A phenylalanine in a surface loop marks this site on flavodoxin, a small electron carrier from Bacillaceae. Around it lie a leucine, several tyrosines and many acidic side chains, which an 88-residue minibinder faces with its first and second helices. Nothing here comes from a binding experiment: every structure and every effect is a prediction.

Target sequence: MSVLLVYATLSGHTEELAELIKDRLEEADITVDVKEAYEAEPHEFASYDLVIIGTYTFGDGDIPDDVIDFYEELQQTDLTGQLFALFGSGDTSYEHFAGAVDRMDEAIREQQGMLIATKMKFDSDNDIQETEEQVDTFVAEILDARDQWQVHG

Starting binder sequence: SKPEAYFRNLVYTFKDMADHGRENGEDDPIFKADAKQAAEIVKVLKEKAGPEIMEKVKEEIDKQLEIASKDPKLAKMVEELEKLKKQL

Folding the sequences together gives this model.
């Protein structure tokens, strides 16, 4: 199973989540390539069995400007047969908490991609134990789905 | 670049902050969240941006201070902008 992890961060919170996810997957003997969103292009996703995308949210549910080119290219890429998992951080003070994650979900589904795990939405104010529990649950769902989604493995 | 994108996010944040302050008052939860986001963006720009972008940040804060100081509905926004300016 080859995995690409694409992330975007402002203050490092989403990067910290990305590092935890990567570490957990590597503990399960999965090699993870990591890129920041401004370095990643959706046409390279076909080289991977799974693409994990982590984004922070701008304002009330919007895609940040440093992610917009990646997001727009994603909206224009045929993702049929491609598997994804999504995570991100946000501020619960906004009506659309971590809403950039939902916009990514919508773009992926419109382009015929599939999510294999429940979206992980993280409040950056959560304590470390709560953070690690969410990551462990997210990774467990990914690992469980690995055995079910490998069609030609 | 990432610092240029962060600067554009800051400009939009100030606009949204002022809009919410005028429309809904400065106790509005979104006004407060925007103030927090602006401070976070400025902190990141101080760490990562070069002198050209930081000069744009200073100019934008001064521009927003001038606009907000003329509007009695934006007194708290003036306070938040002055805090940001002192951090520069």
């Amino acid at each position: 199973m080859s995995v690409l992890l694409v992330y975007a961060t402002l203050s490092g919170h989403t990067e910290e989540l990305a590092e935890l996810i990567k570490d957990r997957l590597e503990e399960a003997d999965i090699t993870v390539d990591v890129k920041e969103a401004y370095e990643a292009e959706p046409h390279e996703f076909a080289s991977y069995d799974l693409v994990i995308i982590g984004t922070y949210t701008f304002g009330d549910g919007d895609i940040p400007d440093d992610v917009i080119d990646f997001y727009e290219e994603l909206q224009q890429t045929d993702l049929t047969g491609q598997l994804f998992a999504l995570f991100g951080s946000g501020d619960t003070s906004y009506e659309h908490f971590a809403g950039a994650v939902d916009r990514m979900d919508e773009a992926i589904r419109e382009q015929q991609g599939m999510l294999i795990a429940t979206k992980m939405k993280f409040d950056s104010d959560n304590d470390i134990q709560e953070t690690e529990e969410q990551v462990d649950t997210f990774v467990a769902e990914i690992l469980d789905a690995r055995d079910q989604w490998q069609v030609h493995g | 670049s990432k610092p240029e994108a962060y600067f554009r996010n800051l400009v939009y944040t100030f606009k949204d902050m002022a809009d919410h302050g005028r429309e809904n008052g400065e106790d509005d939860p979104i006004f407060k969240a925007d103030a927090k986001q602006a401070a976070e963006i400025v902190k990141v720009l101080k760490e990562k941006a070069g002198p050209e972008i930081m000069e744009k940040v200073k100019e934008e804060i001064d521009k927003q201070l001038e606009i907000a100081s003329k509007d009695p509905k934006l007194a708290k926004m003036v306070e938040e902008l002055e805090k940001l300016k002192k951090q520069l």

At the start, the binder's first helix runs past target residues Glu36, Leu10, Phe58, Asp65 and Asp66. Its second helix stretches from the target's Tyr94 and Asp91, across Phe58, to Leu10 and Ser11. All substitutions are in the binder, and each variant is compared with its parent, the best design up to that point.

What does N9Q do in the first helix?

Prediction: The variant ranks higher. Binder Asn9 rests against target Phe58 and forms a hydrogen bond to the backbone of Asp65. Gln9 keeps these contacts and also lies against Asp65. Its extra methylene probably lets the same amide chemistry fit the loop more closely. This variant becomes the parent.

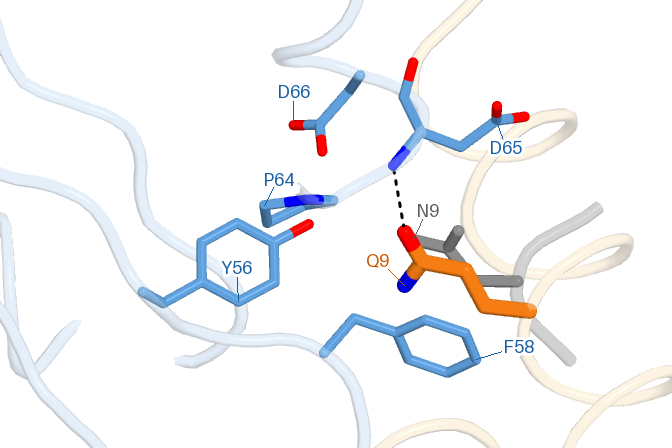
N9Q near target Phe58, Pro64 and Asp65, with the old side chain in gray, the new one in orange and target residues in blue. Here and below, any dashes link polar atoms that lie close in one sampled model; the text counts only contacts that most of the models share.

How does A33T fare in the second helix?

Prediction: It comes out far behind. Binder Ala33 sits against target Tyr94 and shares a hydrogen bond with it through the backbone. With threonine, the binder has no reliable placement on the target. So close an approach may leave little room for anything larger than a methyl group.

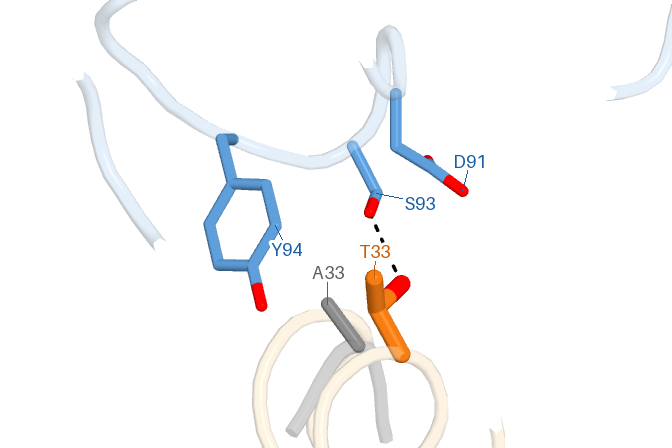
A33T beside target Asp91, Ser93 and Tyr94.

What about E40D+V44I, further along that helix?

Prediction: The pair ranks lower. Binder Glu40 touches target Leu10 and Ser11 and forms a hydrogen bond to Ser11, whereas Asp40 makes no lasting contact. Val44 also touches Leu10 and Ser11, but Ile44 meets only Leu10. Elsewhere, binder Lys36 loses its salt bridge to target Asp91. Aspartate may be too short to reach the serine, though either substitution could contribute to the decline.

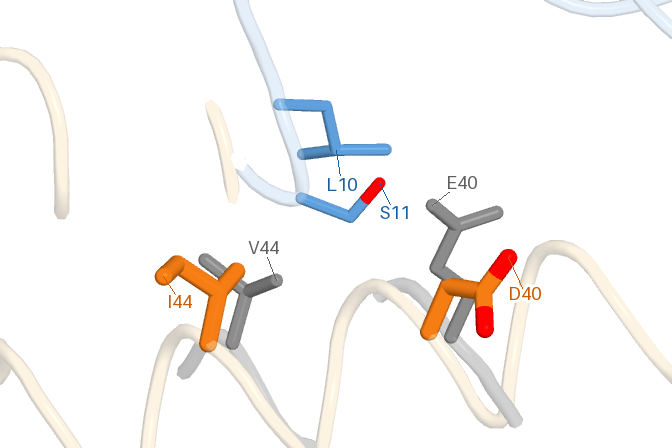
E40D+V44I facing target Leu10 and Ser11.

What is the effect of A33L?

Prediction: It is expected to diminish binding sharply. In place of Ala33's close fit against target Tyr94, there is no dependable model of the complex. Leucine often pairs well with an aromatic ring, so its bulk is a likelier problem than its hydrophobicity.

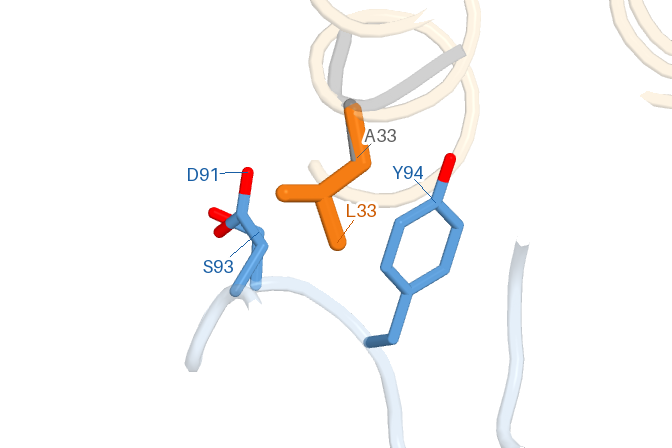
A33L laid onto the parent's pose, near target Asp91, Ser93 and Tyr94.

Where does K36Y leave the design?

Prediction: It lands far below the parent. Binder Lys36 forms salt bridges with target Asp91 and Asp125, and with tyrosine there the binder finds no clear position. A neutral ring presumably makes a poor replacement for a flexible, positive side chain between carboxylates.

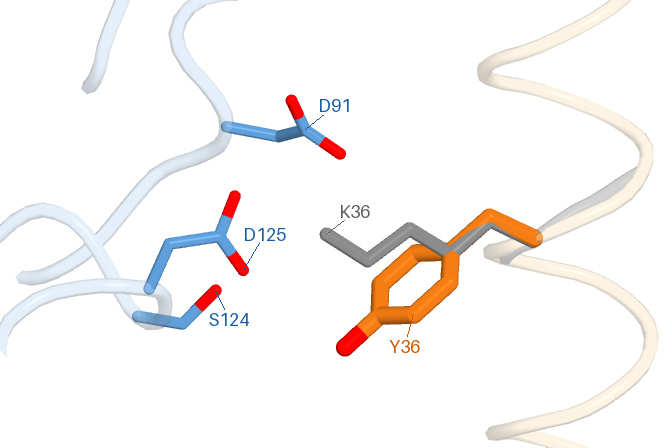
K36Y laid onto the parent's pose, near target Asp91 and Asp125.

What happens with K2M, at the start of the first helix?

Prediction: The substitution is predicted to be very harmful. Binder Lys2 forms a salt bridge with target Glu36, while the methionine variant cannot be placed with confidence. Methionine has similar length and no charge, but without a trustworthy structure the contacts cannot show whether charge is the cause.

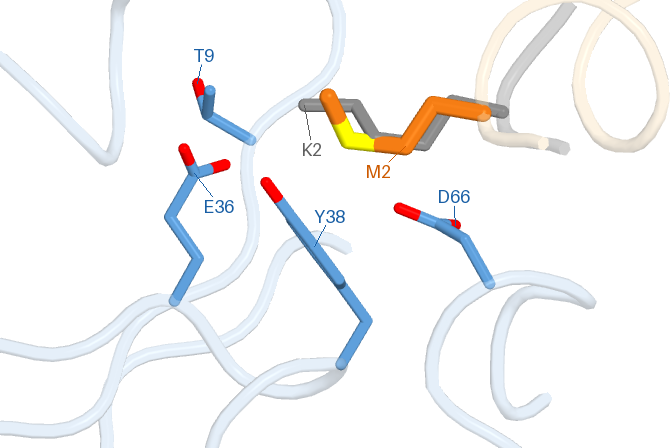
K2M near target Glu36, Tyr38 and Asp66.

How does A33H+E40Y compare with the parent?

Prediction: It ranks much lower. Rings replace both binder Ala33, next to target Tyr94, and Glu40, next to Leu10 and Ser11, and the arrangement of the complex becomes uncertain. Crowding is plausible at either end, and the effect cannot be assigned to one substitution.

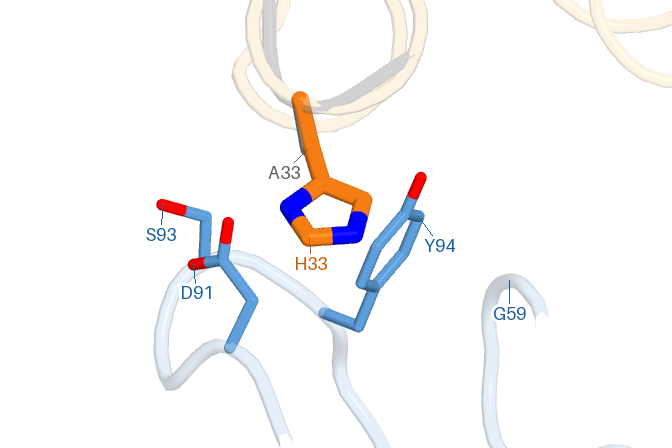
A33H laid onto the parent's pose, near target Asp91, Ser93 and Tyr94.

What follows from A5E+E40D?

Prediction: The pair comes out well behind, with no settled binding arrangement. Binder Ala5 lies against target Asp65 and Asp66, so glutamate would bring negative charge into an already acidic patch. Asp40 meanwhile shortens the side chain that reaches target Ser11. Repulsion at position 5 is a reasonable suspicion, but neither substitution is tested alone.

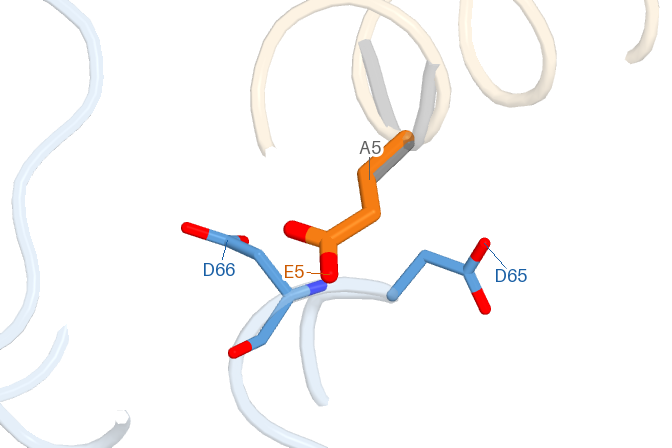
A5E laid onto the parent's pose, beside target Asp65 and Asp66.

What does E40H do?

Prediction: It is predicted to diminish binding greatly. Binder Glu40 reaches past target Leu10 to the hydrogen bond with Ser11, and the histidine variant gives no credible placement. Histidine can form hydrogen bonds too, but every variant that replaces Glu40 ranks lower, suggesting that this spot suits glutamate's combination of reach, flexibility and carboxylate.

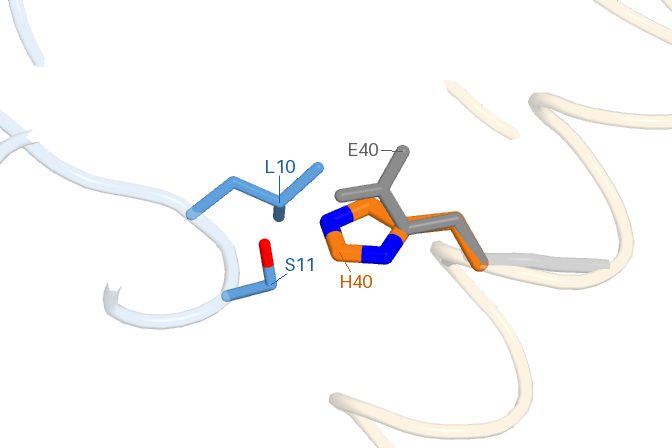
E40H laid onto the parent's pose, facing target Leu10 and Ser11.

How does Y12K fare in the first helix?

Prediction: It comes out far ahead. Binder Tyr12 leans on target Phe58. Lys12 preserves that contact and adds a salt bridge to Asp65. Lysine seems to serve both neighbors, laying its hydrocarbon stem against the ring while its charged tip meets the acid. The new parent carries N9Q+Y12K.

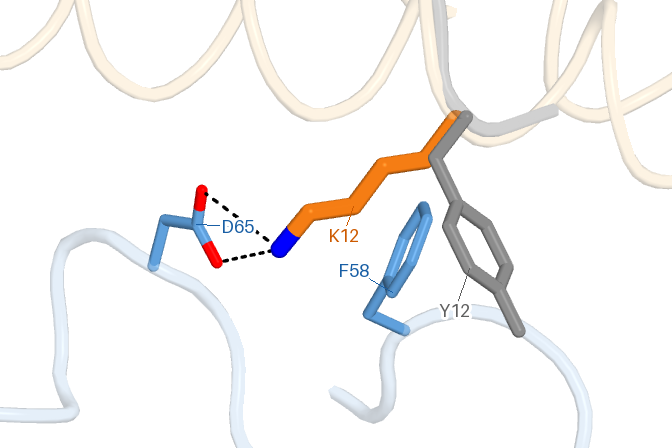
Y12K beside target Phe58 and Asp65.

What comes of K43E in the second helix?

Prediction: The charge reversal is predicted to be harmless, leaving the rank about the same. Neither Lys43 nor Glu43 holds a steady contact with the target, which probably explains the tolerance. The backbone hydrogen bond between binder Ala33 and target Tyr94 disappears without evident cost. The parent is retained.

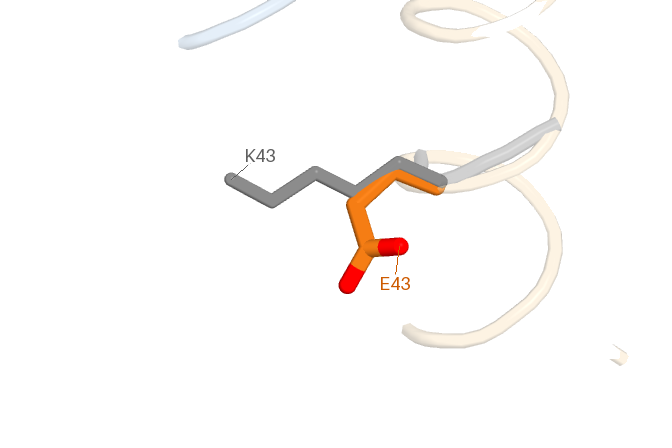
K43E, with no target residue close enough to be drawn.

What is the result of Q9N+D34S?

Prediction: The variant ranks far lower. In this parent, binder Gln9 touches target Phe58, Pro64 and Asp65. Asn9 retains Phe58 and the hydrogen bond to the Asp65 backbone but gives up the rest. Ser34 still forms a hydrogen bond to target Tyr94, yet the backbone hydrogen bonds that binder Asp34 and Ala33 made with that residue are gone.

New contacts from binder Tyr6 to target Asp66, Gln37 to the Thr57 backbone and Ile41 to Leu10 do not compensate. The result agrees with the earlier preference for Gln9, although the share due to D34S is unknown.

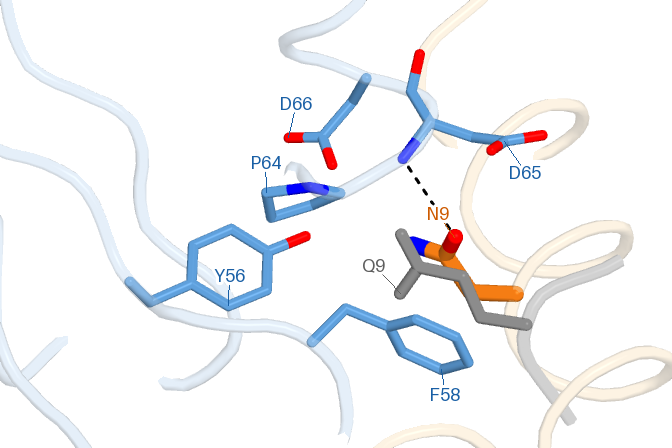
Q9N near target Phe58, Pro64 and Asp65.

What does Y6F+T13I do in the first helix?

Prediction: The pair is predicted to be helpful. Binder Phe6 stays against target Leu10 but lacks the hydroxyl that linked Tyr6 to the Thr9 backbone. Thr13 only grazes target Phe58, whereas Ile13 settles against it. Binder Gln37 also gains a hydrogen bond to the target's Thr57 backbone, and Ile41 gains contact with Leu10. Better nonpolar coverage may outweigh the lost hydrogen bond, though neither substitution can be credited alone. Both pass into the parent.

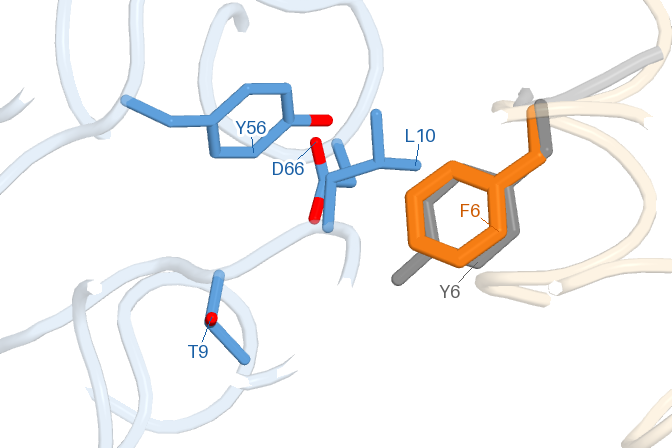
Y6F near target Thr9, Leu10 and Tyr56.

How does A33R perform?

Prediction: It falls far behind. Binder Arg33 still touches target Tyr94 and adds contact and a salt bridge with Asp91. However, Ala33's backbone hydrogen bond to Tyr94 is lost, as is the contact between binder Val44 and target Ser11. These losses hardly explain so large a drop, since K43E shed the same hydrogen bond harmlessly. As with the other replacements for Ala33, extra bulk may disturb the seating of the helix, even when the charge is attractive.

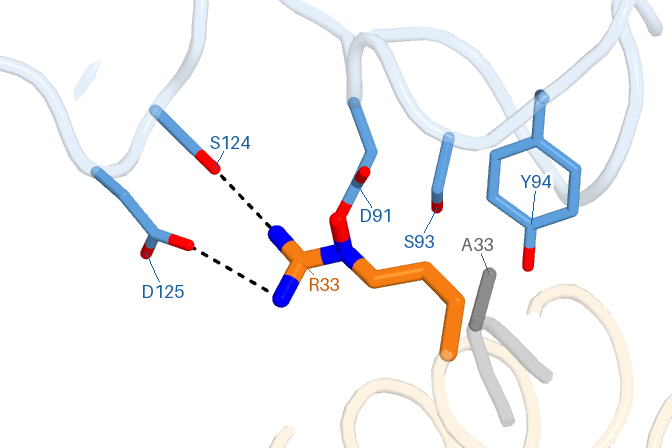
A33R beside target Asp91, Tyr94 and Asp125.

What happens with K2L?

Prediction: It ranks about level with the parent, which is kept. Binder Lys2 pairs with target Glu36 and touches Tyr38. Leu2 gives up the salt bridge, stays against Tyr38 and meets Asp66, while binder Val44 loses touch with target Ser11. The salt bridge therefore looks dispensable in this parent. K2M was made in an earlier one, and the contacts do not explain why it fares so differently.

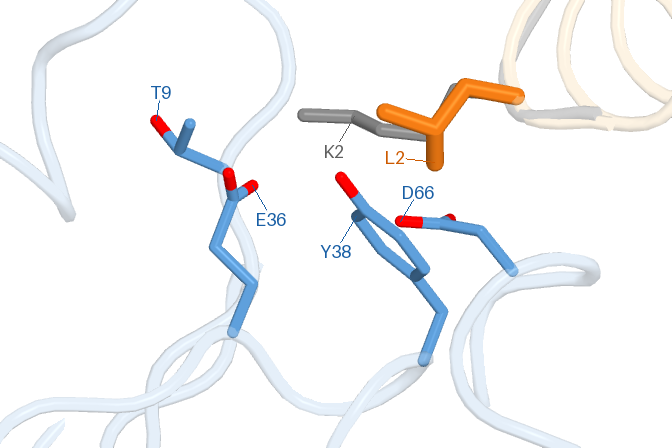
K2L near target Glu36, Tyr38 and Asp66.

The best design overall carries Y6F+N9Q+Y12K+T13I, all in the first helix. It ranks far higher than the starting binder, and its interface is predicted with confidence.

Final binder sequence: SKPEAFFRQLVKIFKDMADHGRENGEDDPIFKADAKQAAEIVKVLKEKAGPEIMEKVKEEIDKQLEIASKDPKLAKMVEELEKLKKQL

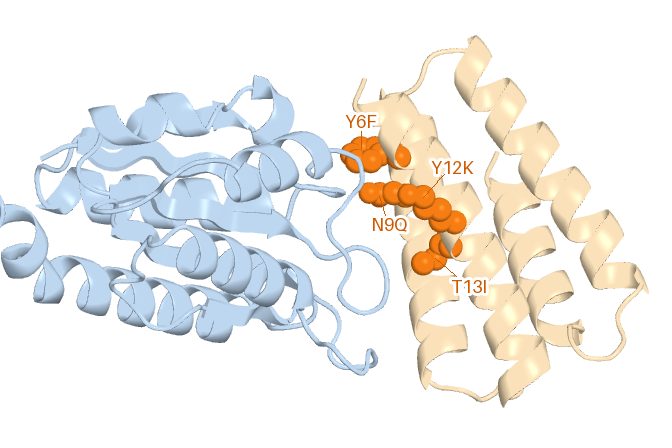
The final complex, with the target in pale blue, the binder in pale orange and the side chains that differ from the start as orange spheres.

The predictions favor a binder that surrounds target Phe58 and Leu10 with nonpolar surface and offers positive charge to the nearby acids. Binder Gln9, Lys12, Ile13 and Gln37 gather around Phe58. The glutamines also form hydrogen bonds to the target's backbone, and Gln9 reaches Tyr56 as well. Binder Phe6, Ile41 and Val44 cover Leu10, while Glu40 supplies the reach and hydrogen bond that suit Ser11.

For the acidic residues, the modelled interface uses binder Arg8 and Lys12 against target Asp65, and Lys36 against Asp91 and Asp125. Target Tyr94 is held by binder Ile30, Ala33 and Asp34, with a strong preference for alanine at position 33. Position 43 tolerates either charge, and position 2 accepts lysine or leucine in the final design.

The predictions argue against larger side chains at binder position 33, tyrosine at 36, replacing Glu40, shortening Gln9 and, in the parent where it was tried, methionine at 2. With less certainty, they also discourage an acid at position 5, where a small alanine sits against target Asp65 and Asp66.